# Mutating an antibody Fv against a Pseudomonas DUF2384 protein

The starting design is an antibody Fv whose heavy chain (HC) and light chain (LC) loops rest on a largely helical surface of a DUF2384 domain-containing protein from Pseudomonas. All structures and binding effects here are computed; none is measured.

Target sequence: MDSKQNHGQESMAVELIQRQAELVFGNKAKADHWLSQPTVEAGDCSRLQMAHSRVGYEAVKAELDRLGHGFAC

Starting design: VH: QVQLVQSGAEVKKPGASVKVSCKASGYTSRRDVVNWMRQAPGQGLEWMGWIYPGFGSTTYADKFQGRVTFTLDTSISTAYMELSRLRSDDTAVYYCARFDDTEEPQTHYWGQGTLVTVSS VL: DVVMTQSPLSLPVTLGQPASISCRSSQSPNSNSLFLDFHWYLQKPGQSPQLLIYLVSNLYSGVPDRFSGSGSGTDFTLKISRVEAEDVGVYYCMQGVLSLDTFGQGTKLEIK

This is the structural model for those sequences.
Amino acid sequence: MDSKQNHGQESMAVELIQRQAELVFGNKAKADHWLSQPTVEAGDCSRLQMAHSRVGYEAVKAELDRLGHGFAC
Amino acid sequence: QVQLVQSGAEVKKPGASVKVSCKASGYTSRRDVVNWMRQAPGQGLEWMGWIYPGFGSTTYADKFQGRVTFTLDTSISTAYMELSRLRSDDTAVYYCARFDDTEEPQTHYWGQGTLVTVSS
Amino acid sequence: DVVMTQSPLSLPVTLGQPASISCRSSQSPNSNSLFLDFHWYLQKPGQSPQLLIYLVSNLYSGVPDRFSGSGSGTDFTLKISRVEAEDVGVYYCMQGVLSLDTFGQGTKLEIK
């Protein structure tokens, strides 16, 4: 999650996941919603929160890769 | 506190397959990453890959790609590693380990190891 | 593939003396890794490996503060300020790059 401007920077991994989700869903608001929702699959953390670690990032990226091949709104 | 209990030792012939189970007892998180490693007698640790229980995403080390499959049965908190077309140099102790990748301090638990012996 | 090279592979140490173990990643200077997951593990005789240090320099719960980790880029170091008998075992570095994890060959620490 993006921290306050003076205390942190958005990680490259989070930006890449956001951009990939925008491409997959075709809509920034829908992508942001999907990334920010707590989920049981992610242990009640959001996917965006997962993307702050290497393994979490790779897991979310793999999910988006899969969705990008067959997603329909 | 989590304990990982692996299935018992196995003796296999070359060309066979082996499936090792790794059952978590106690509280577990869907955020735990399940890693698989092996250690041949007198040798160092070798990473085989991981599976993320929350999504079922897998990654396999190149050396094992095409021969190894990781699966989960979340209803019984058990992860599985299946290695096919076994060779004598697959003789090793196989370990599962669960890491929580979302928080610090990180949670790290290893199974007791499963000896797989491949001999003709 | 990333190769992790540990040095030394065998480390006999006198009780109470310091010890230092190096680990070098073969990762290209052109690596585009988004994360640097680097950890140290100890495998005591007859036991499963256990985590000592995570994310380069953080001591895992219960690890004595005589252990320390440092490093950056491709070069990492584990130090023990005063070796005790319970420190005997094989030390492994491990690095995560992209979706892959790689262990070093191990350093066997023994009391001489």

Numbering runs sequentially along each chain, and binder residues are marked HC or LC. HC Val33, Trp50 and Tyr52 gather around target Val55, while HC Phe55 lies against target Met50 and its neighbours. LC Leu34 and Phe35 cover target Ala13 and Tyr57, and LC Asp37 and Asp101 form salt bridges with target Arg54.

Each round mutates the parent sequence, meaning the best design so far, and is compared with it.

## Round 1: LC leucine 34 to threonine, LC valine 97 to glutamate

What happens when both nonpolar side chains become polar?

Result: The variant is predicted to bind more weakly, and the parent sequence stays. LC Leu34 lies against target Met12, Ala13, Leu16 and Tyr57, whereas LC Val97 only grazes target Arg54. Lost hydrophobic packing is plausible, but the variant cannot be placed reliably, so its contacts offer no explanation.

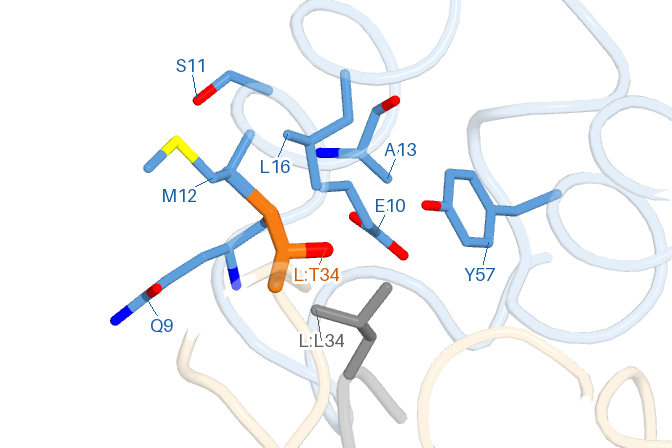
LC leucine 34 to threonine, with the old side chain gray, the new one orange, and target residues including Met12, Leu16 and Tyr57 blue. Throughout, dashed lines are the polar contacts of just the one model drawn; the description keeps to bonds found in a majority of the models.

## Round 2: LC leucine 98 to glycine

How does removing this CDR-L3 side chain affect binding?

Result: Tighter binding is predicted, and the mutation joins the parent sequence. Both residues hydrogen-bond to target Arg54 through their backbone, which requires no side chain. Glycine may let the loop settle more comfortably, though the unchanged contact does not explain the gain.

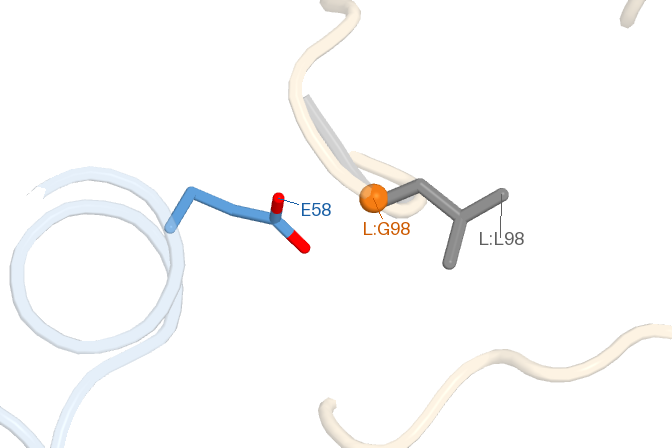
LC leucine 98 to glycine, shown with target Glu58.

## Round 3: HC valine 33 to tyrosine, LC phenylalanine 35 to asparagine

What follows when one chain gains a ring and the other loses one?

Result: This pair is predicted to bind more weakly and is dropped. HC Tyr33 touches target Val55, as the valine does. LC Phe35 spans target Ala13, His52, Ser53, Arg54 and Tyr57, but the small, polar asparagine holds no lasting contact. That loss is the likelier cause, although the mutations are not tested separately.

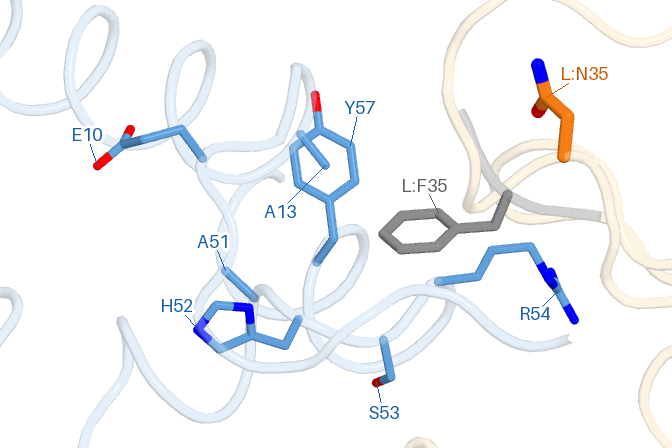
LC phenylalanine 35 to asparagine, with target Ala13, His52, Arg54 and Tyr57.

## Round 4: LC aspartate 37 to glutamate

Does the length of this acid matter?

Result: Predicted binding is about the same, so the aspartate remains. Either acid rests against target Arg54 and forms a salt bridge, suggesting that both lengths can deliver the charge. Elsewhere, HC Arg31 loses contact with target Cys45.

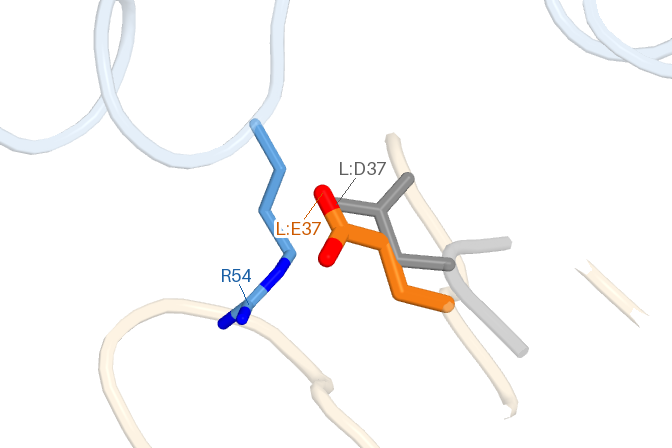
LC aspartate 37 to glutamate, beside target Arg54.

## Round 5: HC arginine 31 to phenylalanine

How does an aromatic ring compare with a flexible, charged side chain in CDR-H1?

Result: The mutant is predicted to bind more weakly and is set aside. The arginine touches Cys45 in a target loop; the phenylalanine keeps that contact and adds target Met50. A close approach of like charges, HC Glu103 and target Glu10, also disappears. These seemingly helpful changes leave the outcome unexplained.

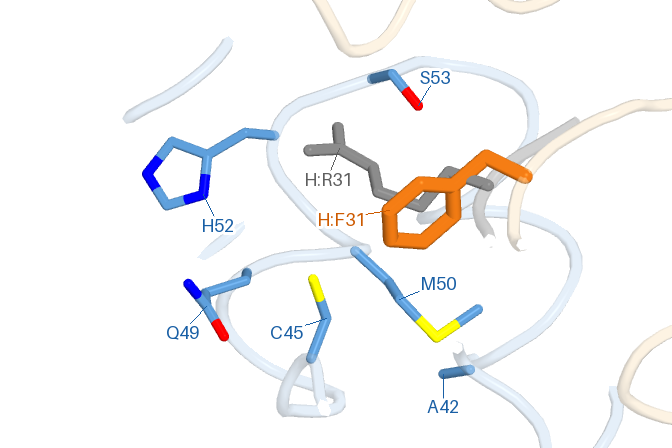
HC arginine 31 to phenylalanine, with target Cys45, Gln49 and Met50.

## Round 6: LC leucine 34 to proline

What does a backbone-constraining residue do in CDR-L1?

Result: Little changes in predicted binding, and the leucine stays. Proline covers the same target patch of Met12, Ala13, Leu16 and Tyr57 and adds a backbone hydrogen bond to target Gln9, which LC Phe35 now touches too. Its nonpolar ring appears to be an adequate substitute.

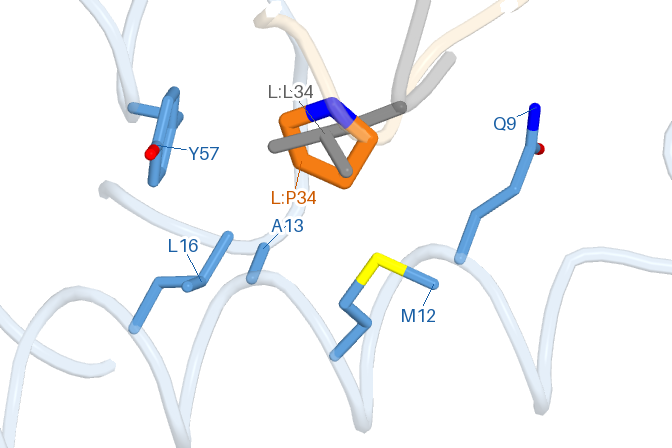
LC leucine 34 to proline, among target Gln9, Met12, Ala13, Leu16 and Tyr57.

## Round 7: LC aspartate 101 to serine

What is the effect of removing this negative charge?

Result: The variant is predicted to bind about as tightly as the parent sequence and is not kept. A hydrogen bond replaces the salt bridge to target Arg54, perhaps sufficing because LC Asp37 still supplies a countercharge. Meanwhile, HC Arg30 gains contact with target Val40, and HC Phe55 trades target Arg47 for Glu41.

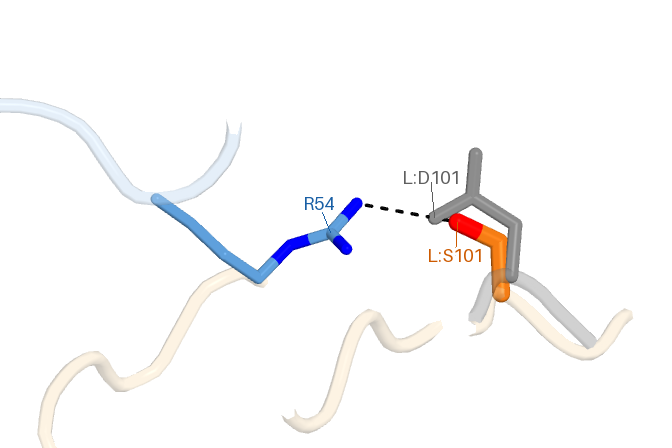
LC aspartate 101 to serine, beside target Arg54.

## Round 8: HC phenylalanine 55 to leucine

How does a smaller hydrophobic side chain fare in CDR-H2?

Result: With leucine, the design is predicted to bind more tightly and becomes the parent sequence. The phenylalanine meets target Arg47, Met50 and Glu63. Leucine keeps Arg47 and Met50 but exchanges the charged Glu63 for nonpolar Ala59 and Val60. Its branched shape probably fits this helical surface better than a flat ring.

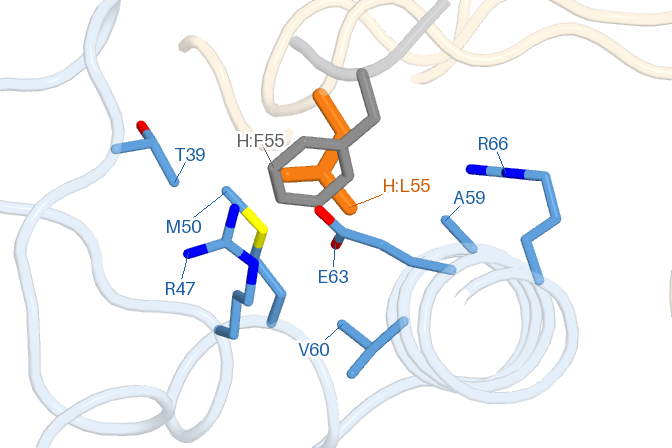
HC phenylalanine 55 to leucine, with target Arg47, Met50, Ala59, Val60 and Glu63.

## Round 9: LC aspartate 37 to glutamate

Does the longer acid behave differently in the updated parent sequence?

Result: Again, predicted binding is essentially level, and the aspartate is retained. Packing and the salt bridge with target Arg54 persist. HC Asp101 gains a hydrogen bond to the backbone of target Val55, without evident benefit.

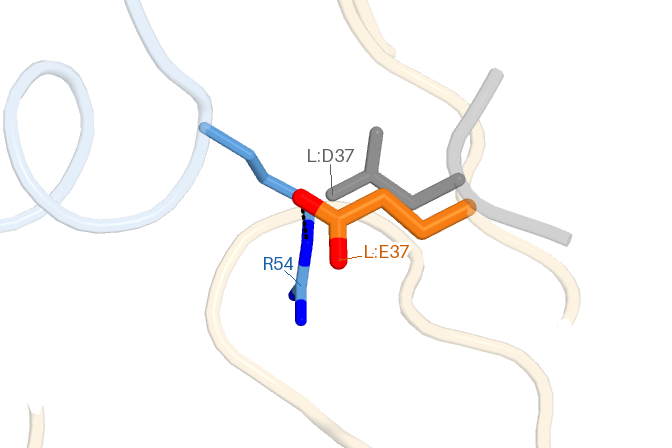
LC aspartate 37 to glutamate, shown with target Arg54.

## Round 10: HC tyrosine 52 to alanine

What happens when this side chain shrinks to a methyl group?

Result: The mutant is predicted to bind far more weakly and is discarded. The tyrosine spreads across target Met50, Val55, Gly56 and Ala59, while alanine scarcely reaches Met50 and Ala59. HC Asp101 also loses its hydrogen bond to the backbone of target Gly56. The ring seems both to cover a nonpolar surface and to support nearby polar contacts.

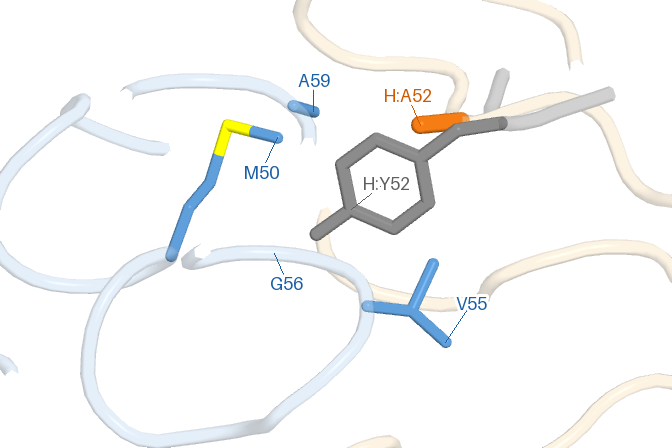
HC tyrosine 52 to alanine, with target Met50, Val55, Gly56 and Ala59.

## Round 11: LC phenylalanine 35 to lysine, LC aspartate 101 to glutamate

How do a new positive charge and a longer acid work together?

Result: Much weaker binding is predicted, so neither mutation is kept. LC Glu101 preserves the salt bridge to target Arg54. LC Lys35, however, finds no stable partner, giving up the ring's contacts with target Glu10, Ala13, His52, Ser53, Arg54 and Tyr57. Lysine lacks a flat packing face and may be repelled by Arg54, making it the main suspect.

The changes spread: LC Leu34 leaves target Met12 and Leu16, and HC Asp101 loses its backbone hydrogen bond to target Ser53. New contacts from HC Trp50 and Ser57 around target Ala59 apparently do not compensate.

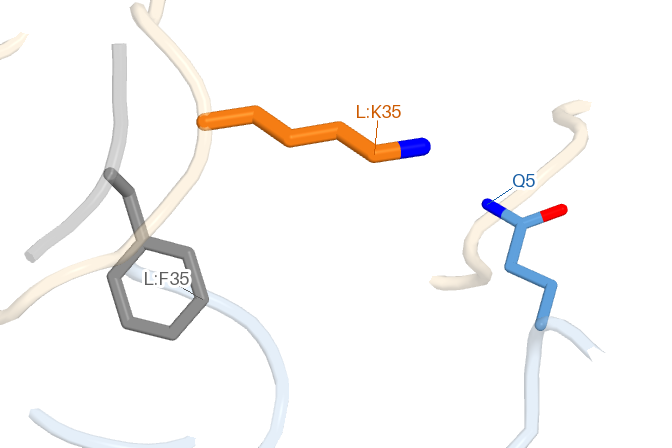
LC phenylalanine 35 to lysine, with the old binder overlaid on the new pose and target Gln5 drawn.

## Round 12: LC phenylalanine 35 to tyrosine

What does adding a hydroxyl to the ring change?

Result: The two versions are predicted to bind similarly, and phenylalanine stays. Tyrosine keeps the ring's contacts, reaches target Asn6, and hydrogen-bonds to the backbone of target Ala51, His52 and Ser53. The cost of taking its hydroxyl out of water may offset those bonds.

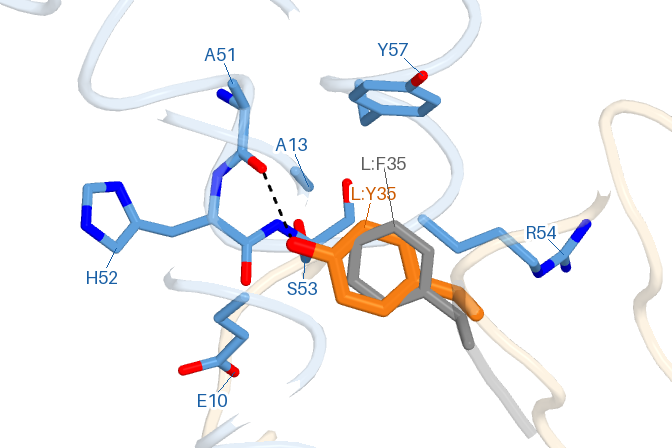
LC phenylalanine 35 to tyrosine, with target Ala51, His52, Ser53 and Tyr57.

## Round 13: LC leucine 34 to asparagine, LC serine 57 to methionine

What comes of an amide in CDR-L1 and a nonpolar side chain in CDR-L2?

Result: The design is predicted to bind more weakly, leaving the parent sequence unchanged. LC Asn34 touches only target Gln9, abandoning Met12, Ala13, Leu16 and Tyr57, although LC Ser33 picks up the last of these. Neither residue at LC position 57 steadily engages the target. A polar amide's poor match to the hydrophobic patch is the likelier cause.

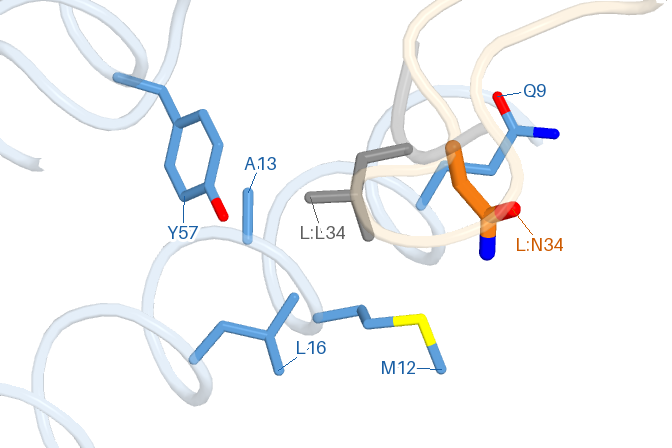
LC leucine 34 to asparagine, with target Gln9, Met12, Leu16 and Tyr57.

## Round 14: LC leucine 34 to proline, LC aspartate 101 to glutamate

How do these previously seen mutations behave as a pair?

Result: Together they give a design predicted to bind more tightly, and both are carried forward. LC Pro34 retains target Ala13 and Tyr57 but here misses Met12 and Leu16. LC Glu101 adds packing to the salt bridge with target Arg54. In CDR-H3, HC Asp101 trades a hydrogen bond to target Ser53 for packing and bonds to the backbone of target Val55, while the HC Thr102 backbone bonds to target Ser53.

Glutamate's reach may help, but it is never tested alone, and proline alone makes little difference in an earlier parent sequence. The credit belongs to the pair.

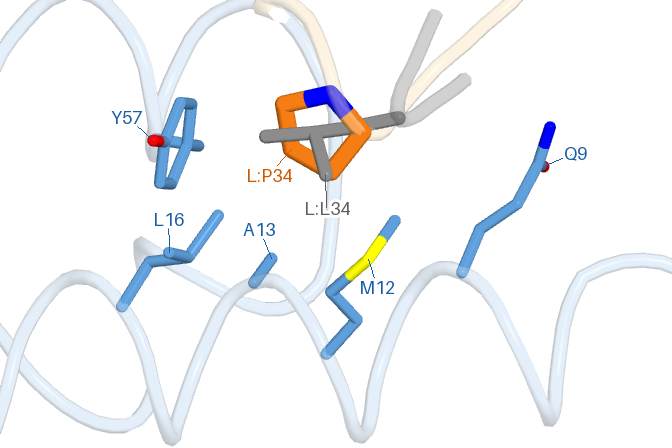
LC leucine 34 to proline, with target Met12, Ala13, Leu16 and Tyr57.

## Round 15: HC leucine 55 to threonine, HC glutamate 104 to aspartate

What does shortening both side chains do?

Result: Predicted binding weakens, and the pair is dropped. HC Leu55 contacts target Thr39, Met50, Ala59 and Val60, whereas threonine keeps only Met50. Neither acid at HC position 104 has a lasting target contact, though neighbouring contacts with target Ser53 and Glu10 shift. Threonine is probably too short and polar for this patch, but a loop effect cannot be excluded.

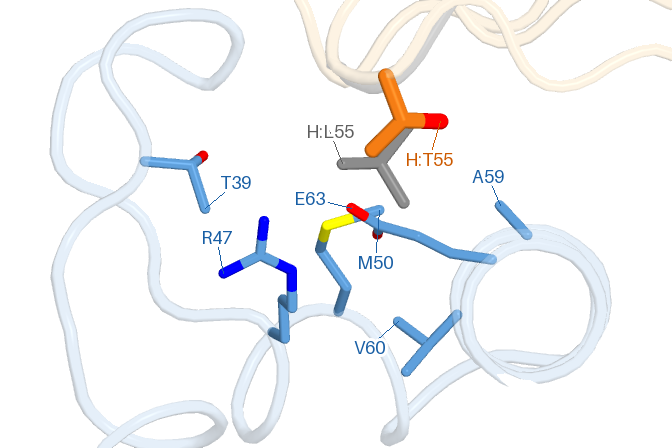
HC leucine 55 to threonine, with target Thr39, Met50, Ala59 and Val60.

## Round 16: LC leucine 36 to phenylalanine, LC serine 57 to arginine

Does extra bulk at these positions alter binding?

Result: The prediction hardly moves, so the parent sequence stands. Both residues at LC position 36 merely brush target Gln9, and LC position 57 still has no steady partner, suggesting that these sites are peripheral. HC Thr102 loses its backbone hydrogen bond to target Ser53 at no apparent cost.

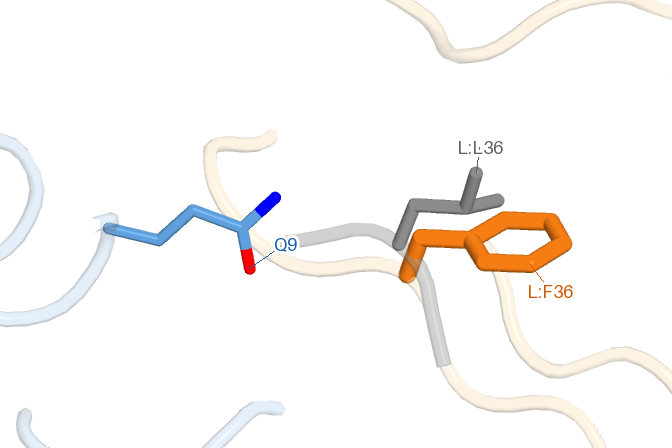
LC leucine 36 to phenylalanine, shown with target Gln9.

## Round 17: HC arginine 30 to proline, HC glycine 54 to alanine

What is the effect of less flexible residues in CDR-H1 and CDR-H2?

Result: This variant is predicted to bind more tightly, and both mutations are kept. HC Arg30 only skims target Val40, while proline sits against Ala42 in a target loop. HC Gly54 hardly reaches target Thr39 and Met50, while alanine settles against Met50. Closer packing and stiffer loops may outweigh the contacts that HC Asp101 and Thr102 lose around target Ser53 and Val55. The mutations' separate contributions are unknown.

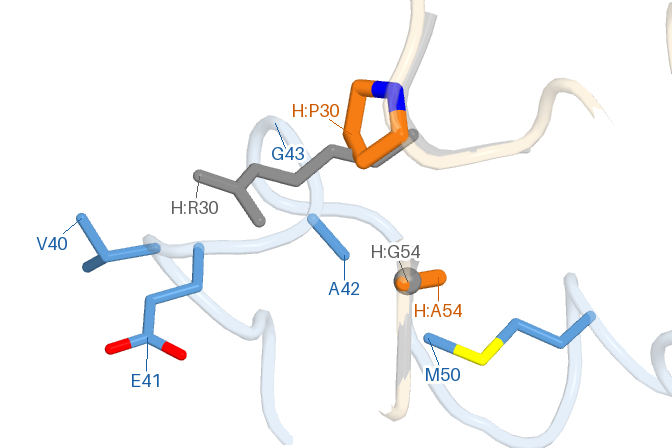
HC arginine 30 to proline and HC glycine 54 to alanine, with target Val40, Ala42 and Met50.

## The resulting design

The best design overall comes from round 17 and carries HC Pro30, Ala54 and Leu55 with LC Pro34, Gly98 and Glu101. It is predicted to bind far more tightly than the starting design, with moderate confidence in the modelled interface.

Final design: VH: QVQLVQSGAEVKKPGASVKVSCKASGYTSPRDVVNWMRQAPGQGLEWMGWIYPALGSTTYADKFQGRVTFTLDTSISTAYMELSRLRSDDTAVYYCARFDDTEEPQTHYWGQGTLVTVSS VL: DVVMTQSPLSLPVTLGQPASISCRSSQSPNSNSPFLDFHWYLQKPGQSPQLLIYLVSNLYSGVPDRFSGSGSGTDFTLKISRVEAEDVGVYYCMQGVGSLETFGQGTKLEIK

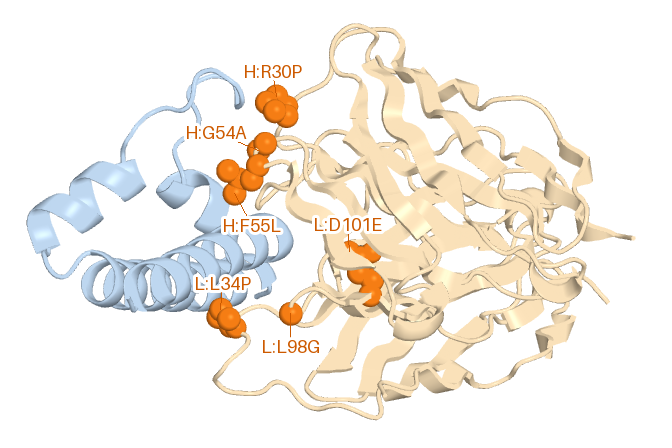
The whole final complex, with the target pale blue, the binder pale orange and side chains that differ from the start as orange spheres.

## What this target wants from a binder

The predictions favor aromatic rings at two sites: tyrosine at HC position 52, over target Met50, Val55, Gly56 and Ala59, and phenylalanine or tyrosine at LC position 35, against target Ala13, His52 to Arg54, and Tyr57. Beside these they favor nonpolar side chains, with leucine at HC position 55 for target Met50, Ala59 and Val60, and proline or leucine at LC position 34 for target Met12, Ala13, Leu16 and Tyr57.

Around target Arg54, the favored arrangement has either acid at LC position 37, a backbone hydrogen bond from LC Gly98, and LC Glu101, whose predicted benefit appears together with LC Pro34. HC Pro30 and Ala54 are likewise favored as a pair.

The predictions argue against trimming HC Tyr52 to alanine or placing phenylalanine at HC position 31. On the evidence of paired mutations, they also disfavor small polar residues at HC position 55 and LC position 34, and asparagine or lysine in place of the ring at LC position 35.